Editing a nanobody against a Methanobrevibacter protein adenylyltransferase

The target is a protein adenylyltransferase from Methanobrevibacter, possibly a single domain of it: MVFNIDDIKKRVIPIVIKYGINTFSLFGSYARGDANENSDLDFVMDKCDLKGLQYVSLVQDLEKEFNCHVDVISKGSSNKKIS

The starting nanobody, numbered sequentially along its chain: QVQLQESGGGLVQAGGSLRLTCALSERLSSDSVMGWFRQPPGKEREFVASLWWSSDRTHYTDSVKGRFTISRDNAENTLYLQMNSLKTEDTAVYYCAAAISTDSPNFLVEIYWGQGTQVTVSS

Co-folded model of the target and the binder:
Amino acid sequence: MVFNIDDIKKRVIPIVIKYGINTFSLFGSYARGDANENSDLDFVMDKCDLKGLQYVSLVQDLEKEFNCHVDVISKGSSNKKIS
Amino acid sequence: QVQLQESGGGLVQAGGSLRLTCALSERLSSDSVMGWFRQPPGKEREFVASLWWSSDRTHYTDSVKGRFTISRDNAENTLYLQMNSLKTEDTAVYYCAAAISTDSPNFLVEIYWGQGTQVTVSS
């Protein structure tokens, strides 16, 4: 199933507020407009203090909502880099 | 940008009740979701309750279920939190929040926060 962007917005709002995430954005194939029936839903969230089980719970809520694989990336979640 | 202002906090004895109010500076779209959060002393901010603006569908954290009621008044552009059977562990700064969809294809949701109102429950 290929989701409409407007529908994605409406369906993520109640999930995002539950976790107190300041901003939540689409990226990947859906953001580019070239998603197909096999595409993952890819999101990026503003830096936040989600930890371990909360992060897993967020991803599970999103996968249940859309019935597809979901990736969530946190901006600036780690400031330690290994060169 | 929408601005949120909480009021109605104060000191109350355990078993008592308080009603918090959140005034919104502008009307929300139908797909918006409002919420209440709280930050107990020395702890992280935590979710309390949410309300879908268009449908009045609600969700509560387990610790407040049956005691707290989130509601709204569209005419007054106002969100409420009725807190009954208050316990000392309900002591916190309570924050109003609005989750609003954006028009940008790359920004789905933004959350706006109020400044908070103190609730203190004494034994």

All structures and binding effects described here are computed, and none has been measured.

What does V109I, in the binder's CDR3 loop, do? Predicted affinity rises, and the edit enters the working design. Val109 lies against target Ile13 and Val16 and shares a backbone hydrogen bond with target Phe24. Isoleucine keeps all this while adding packing against Val12 and Phe24, so its extra carbon probably fills the hydrophobic patch better. Elsewhere some contacts go, but binder Asp31 gains a salt bridge to target Lys9, and binder Phe107 reaches target Ile5 and Ile8.

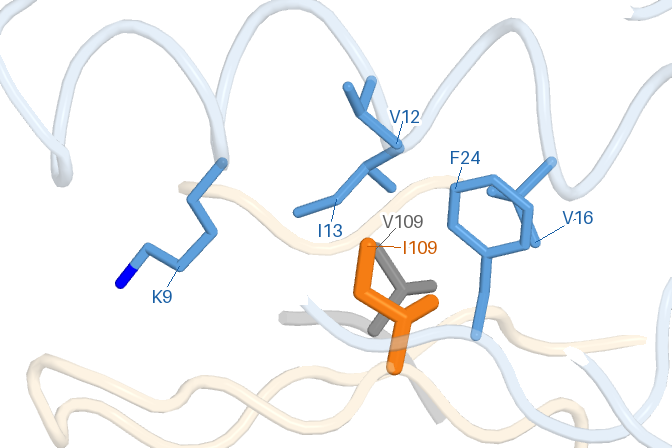
V109I beside target Val12, Ile13, Val16 and Phe24, with the old side chain gray, the new one orange and the target's residues blue. In every panel, a dashed line is a polar contact in that particular model; a bond that most other predictions lack is treated as absent in the text.

How does I111V, further along CDR3, fare? Predicted affinity falls sharply, so isoleucine stays. Ile111 covers target Val16, Ile17, Gly20 and Ile21, and its backbone bonds to that of Asn22. With valine, the binder cannot be placed reliably. The missing carbon may be needed for packing, but there are no dependable new contacts to confirm this.

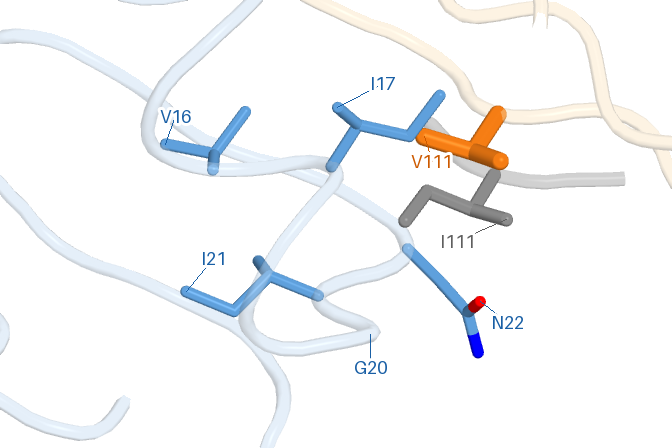
I111V with target Val16, Ile17, Gly20, Ile21 and Asn22.

What about T102M, also in CDR3? It is computed to be unfavorable and is dropped. Thr102 only grazes target Lys9, and methionine finds no lasting partner. A hydrophobic side chain left unburied may be the cost, though the contacts give no clear explanation.

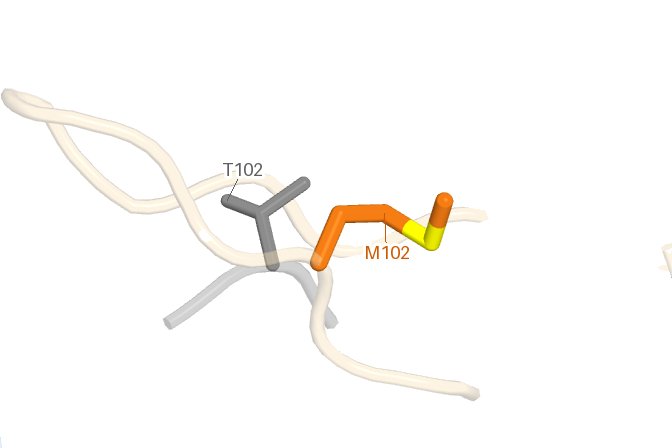
T102M, with no target residue near enough to be drawn.

What happens with D31W in CDR1? Predicted affinity decreases steeply, and aspartate is retained. Asp31 pairs its negative charge with target Lys9 and rests against Lys10, whereas tryptophan merely brushes target Asp6 and Lys9. A large neutral ring seems a poor substitute for a salt bridge beside these lysines.

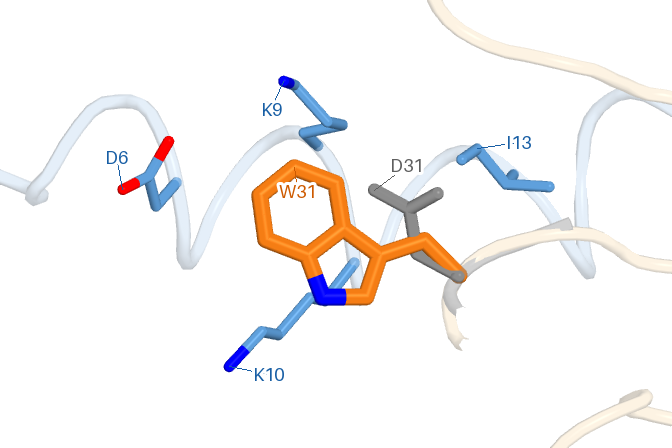
D31W with target Asp6, Lys9, Lys10 and Ile13.

What does a negative charge in CDR3, through I109E, do? The edit is computed to be strongly unfavorable and is discarded. Glutamate gives up isoleucine's hydrophobic contacts and the backbone bond to target Phe24, keeping only faint contact with target Asn22 and Thr23 as the whole binder shifts. Burying a charge in this nonpolar patch is probably too costly.

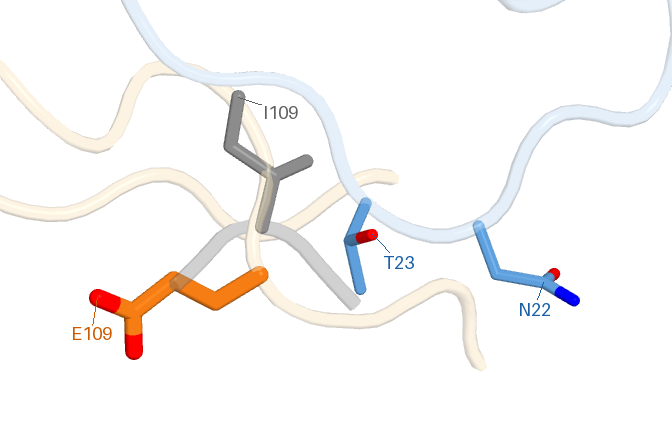
I109E with target Asn22 and Thr23, the old binder overlaid on the new pose.

And an aromatic ring at the same position, I109Y? Predicted affinity falls a long way, leaving Ile109 in place. Tyrosine still meets target Ile13, Val16 and Phe24 and hydrogen-bonds to the backbone of Ile21, but it loses Val12 and the backbone bond to Phe24. Binder Asp31 also loses its salt bridge. The ring may be too bulky for the loop to sit as before.

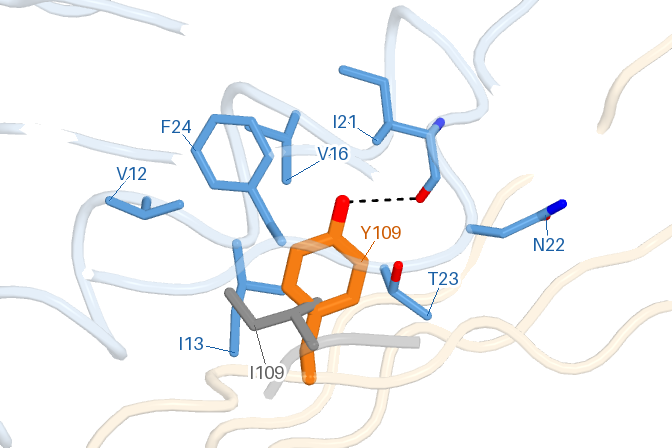
I109Y with target Val12, Ile13, Val16, Ile21 and Phe24.

How do the CDR3 edits N106D and I111F do together? Predicted affinity decreases greatly, and neither is kept. Aspartate loosens Asn106's contact with target Ala31. Phe111 holds the backbone bond to target Asn22 but leaves Gly20. Nearby, binder Ile109 loses target Val12 and Val16, and binder Trp113 loses its hydrogen bond to Asn22. Crowding by the ring is plausible, but this step cannot separate the edits.

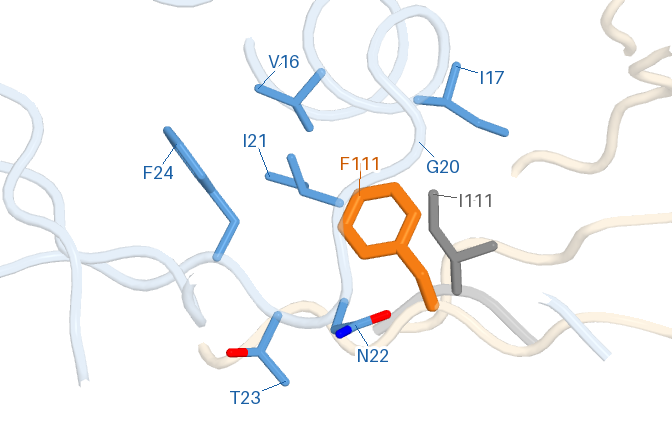
I111F with target Val16, Ile17, Gly20, Ile21 and Asn22.

What follows from I109L, a swap between isomers? Predicted affinity falls sharply, so the working design is unchanged. Isoleucine sits among target Val12, Ile13, Val16 and Phe24, while the leucine variant yields no trustworthy binding geometry. Since size and hydrophobicity are nearly the same, the position of the branch probably matters: isoleucine and valine both branch at the beta carbon, which suits an extended backbone.

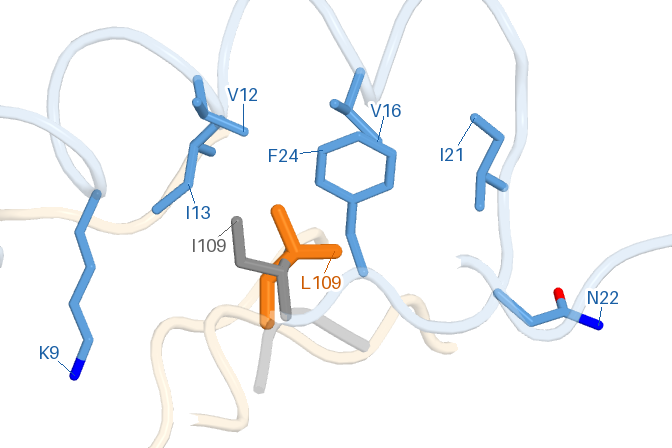
I109L with target Val12, Ile13, Val16 and Phe24.

How does H59Y in CDR2 turn out? It is computed to be unfavorable and is set aside. Histidine only skims target Lys18, and tyrosine lies more fully against it, while binder Asn106 loses target Ala31. The closer local contact brings no predicted benefit, and the cause of the decline is unclear.

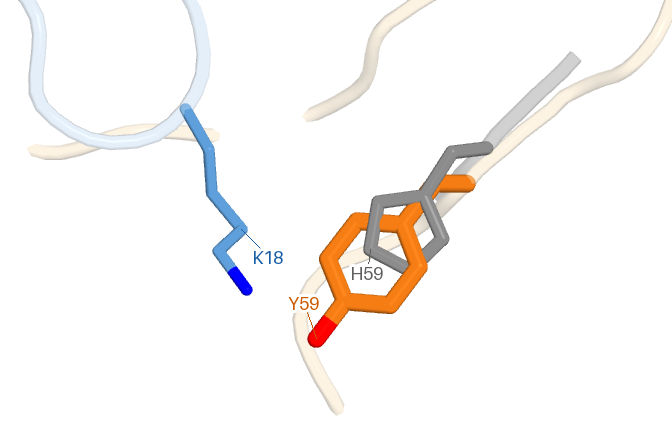
H59Y with target Lys18.

What comes of pairing V33A in CDR1 with W52D in CDR2? Predicted affinity increases, and both join the working design. Alanine keeps valine's contacts with target Ile13 and Ile17 but loses Pro14, which aspartate still touches as tryptophan did. Target Val12 now meets binder Phe107 in place of Ile109. Smaller side chains may let the target helix settle more comfortably, though neither edit can be credited alone.

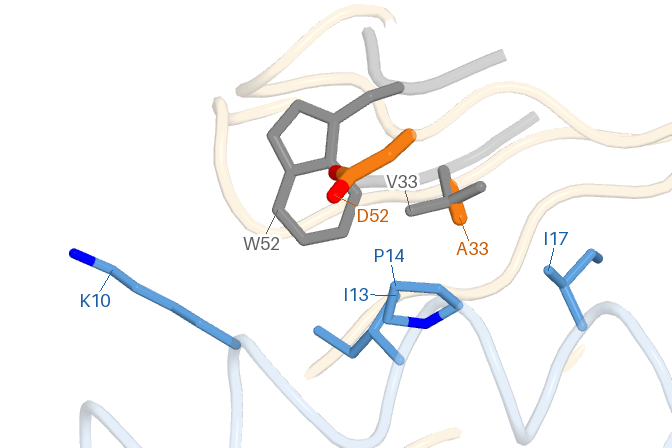
V33A and W52D with target Lys10, Ile13, Pro14 and Ile17.

What about N106S with F107R, neighbors in CDR3? The pair is computed to be highly unfavorable and is not carried forward. Phe107 spreads across target Ile5, Ile8, Lys9, Val12, Ser25 and Leu26, but arginine only skirts Phe24 and Ser25. Position 106 trades target Ala31 for a backbone bond to Leu26, and binder Asp31's salt bridge disappears. Losing the ring is a likely cause, although the edits are not tested apart in this step.

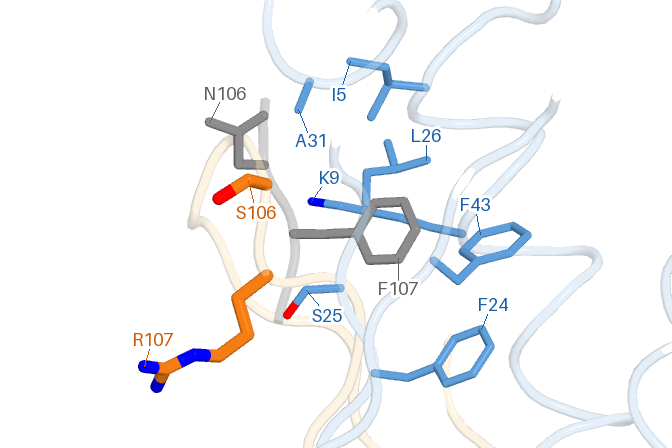
N106S and F107R with target Ile5, Lys9, Phe24, Ser25, Leu26 and Ala31.

How does H59Y behave alongside T102R? Predicted affinity is about the same, and the working design takes neither. His59, by now resting against target Lys18, gives way to a tyrosine against Pro14. Arginine replaces Thr102's slight contact with target Lys9 and finds no stable partner. With both an accompanying edit and a changed background, the difference from the earlier H59Y step has no single assignable cause.

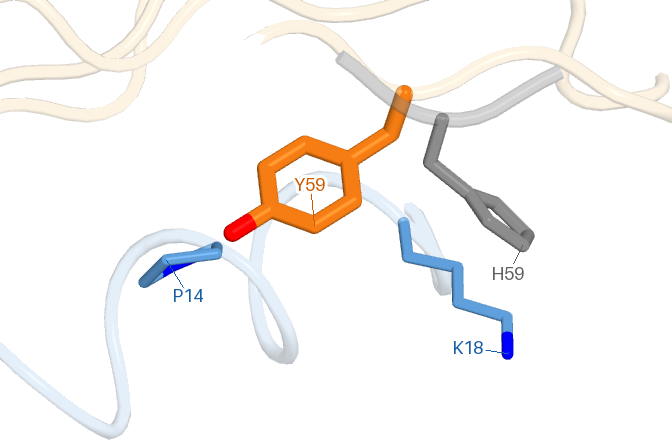
H59Y with target Pro14 and Lys18.

What does A98L, near the start of CDR3, do? Predicted affinity decreases, so alanine remains. Both side chains make only marginal contact with target Ile17, and binder Ile109 even regains target Val12. The contacts do not account for this result.

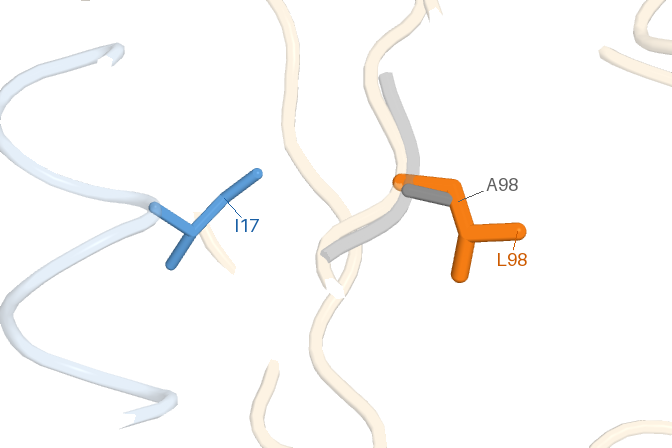
A98L with target Ile17.

What happens with F107V on its own? Predicted affinity falls steeply, and phenylalanine stays. Like arginine, valine abandons the patch around target Ile5, Ile8 and Leu26 for glancing contact with Phe24 and Ser25, and binder Asp31 again loses its salt bridge. This isolates position 107 and suggests that being hydrophobic is not enough: the patch seems to need the ring's reach and broad face.

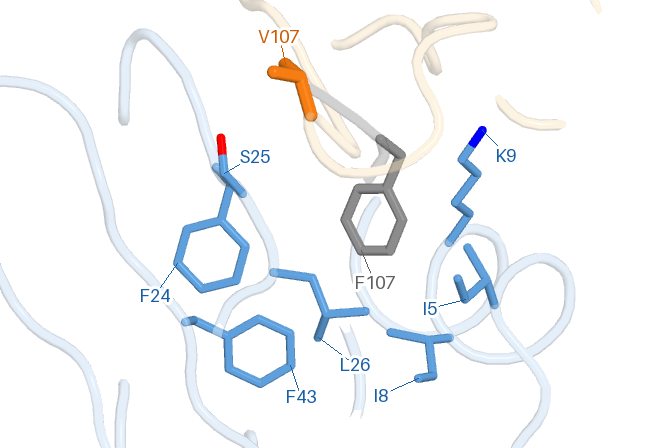
F107V with target Ile5, Ile8, Lys9, Phe24, Ser25 and Leu26.

How does S101Q in CDR3 fare? It is computed to be very unfavorable and is dropped. Ser101 sits against target Lys9, whereas glutamine leaves the binder's placement uncertain. There may be too little room for a longer side chain, but that remains a guess.

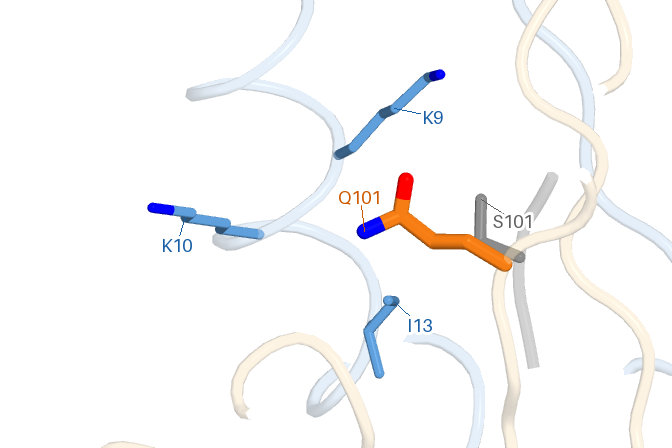
S101Q with target Lys9, Lys10 and Ile13.

What does a small polar residue in CDR3, through L108S, bring? Predicted affinity is essentially unchanged, and the edit is not adopted. Leucine lightly brushes target Thr23, Phe24 and Ser25, while serine hydrogen-bonds to Ser25. Binder Phe107 gains a backbone bond to target Leu26 but loses Val12 and Ser25, so the gains and losses may cancel.

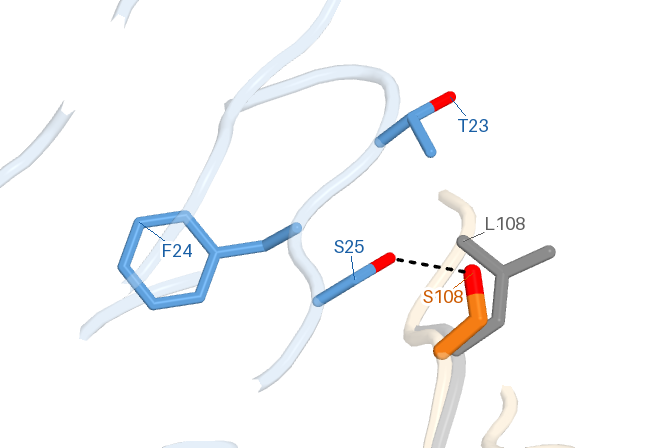
L108S with target Thr23, Phe24 and Ser25.

And valine at that position, L108V? Predicted affinity rises sharply, and the edit enters the working design. Valine touches target Thr23, Phe24 and Ser25 as lightly as leucine did. The gains lie elsewhere: binder Ser104 hydrogen-bonds to target Asp6, binder Pro105 meets target Ile5, and binder Ser50 meets target Ile17, although contacts from binder Asn106 and Phe107 are trimmed. Beta branching may favor a loop shape that presents its neighbors better.

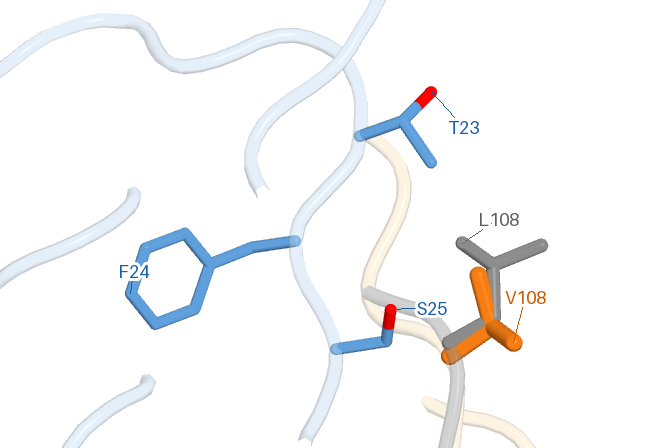
L108V with target Thr23, Phe24 and Ser25.

What is the effect of A99L in CDR3? Predicted affinity decreases greatly, so alanine is kept. Leucine extends alanine's contact with target Ile17 to Ile13 and Val16. However, binder Ile109 loses Val16, and the new contacts of binder Ser104 and Pro105 vanish. The larger side chain appears to compete for space that the loop already uses.

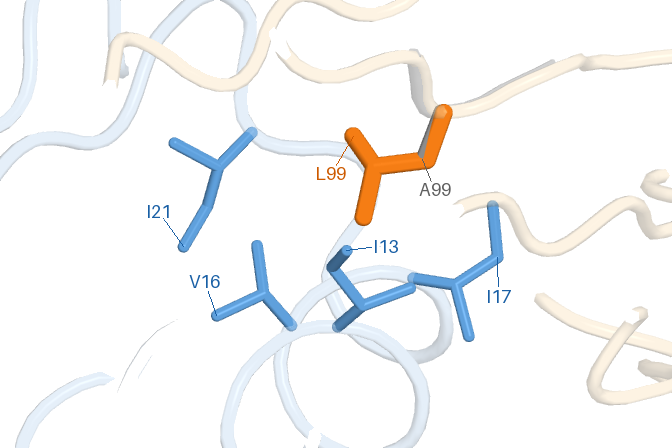
A99L with target Ile13, Val16, Ile17 and Ile21.

How does I109T turn out? It is computed to be unfavorable, and isoleucine stays. Threonine keeps target Val16 and the backbone bond to Phe24 but loses Ile13. Its beta branch may explain why the setback is milder than with leucine, tyrosine or glutamate, while its smaller, more polar side chain probably suits the patch less well than isoleucine.

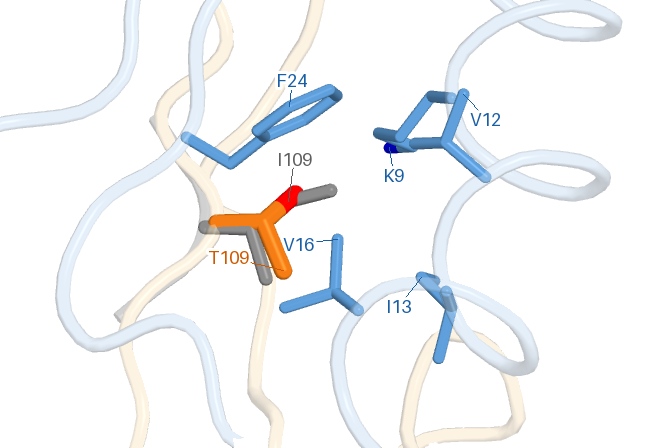
I109T with target Val12, Ile13, Val16 and Phe24.

The best design overall carries V33A, W52D, L108V and V109I. Its predicted affinity is far higher than the starting nanobody's, and its interface is modelled with confidence.

Its sequence is: QVQLQESGGGLVQAGGSLRLTCALSERLSSDSAMGWFRQPPGKEREFVASLDWSSDRTHYTDSVKGRFTISRDNAENTLYLQMNSLKTEDTAVYYCAAAISTDSPNFVIEIYWGQGTQVTVSS

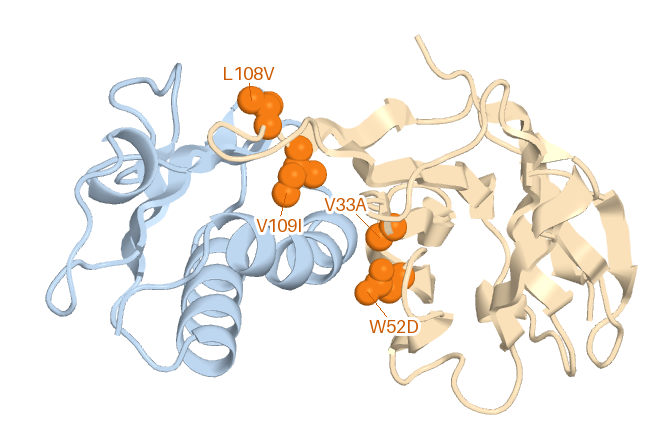
The final complex, with the target pale blue, the binder pale orange and side chains that differ from the start as orange spheres.

For this target, the predictions favor a CDR3 that covers hydrophobic surface while pairing with the target's backbone. Binder Phe107 supplies a broad ring against target Ile5, Ile8, Lys9 and Leu26. Binder Ile109 and Ile111 cover target Ile13, Val16 and Ile17 between them and bond to the backbone at Phe24 and Asn22, with isoleucine the best residue tried at each. Around this core, binder Asp31 offers a negative charge to target Lys9, and binder Ser104 and Trp113 hydrogen-bond to target Asp6 and Asn22, respectively.

The binder's supporting positions are predicted to do best with compact side chains: valine at 108, alanine at 98 and 99, serine at 101, and Ala33 together with Asp52. The predictions argue against added bulk at 98, 99 or 101, a charged or polar residue at 109, even small changes of shape at 109 or 111, and giving up the ring at 107 or the salt bridge at 31.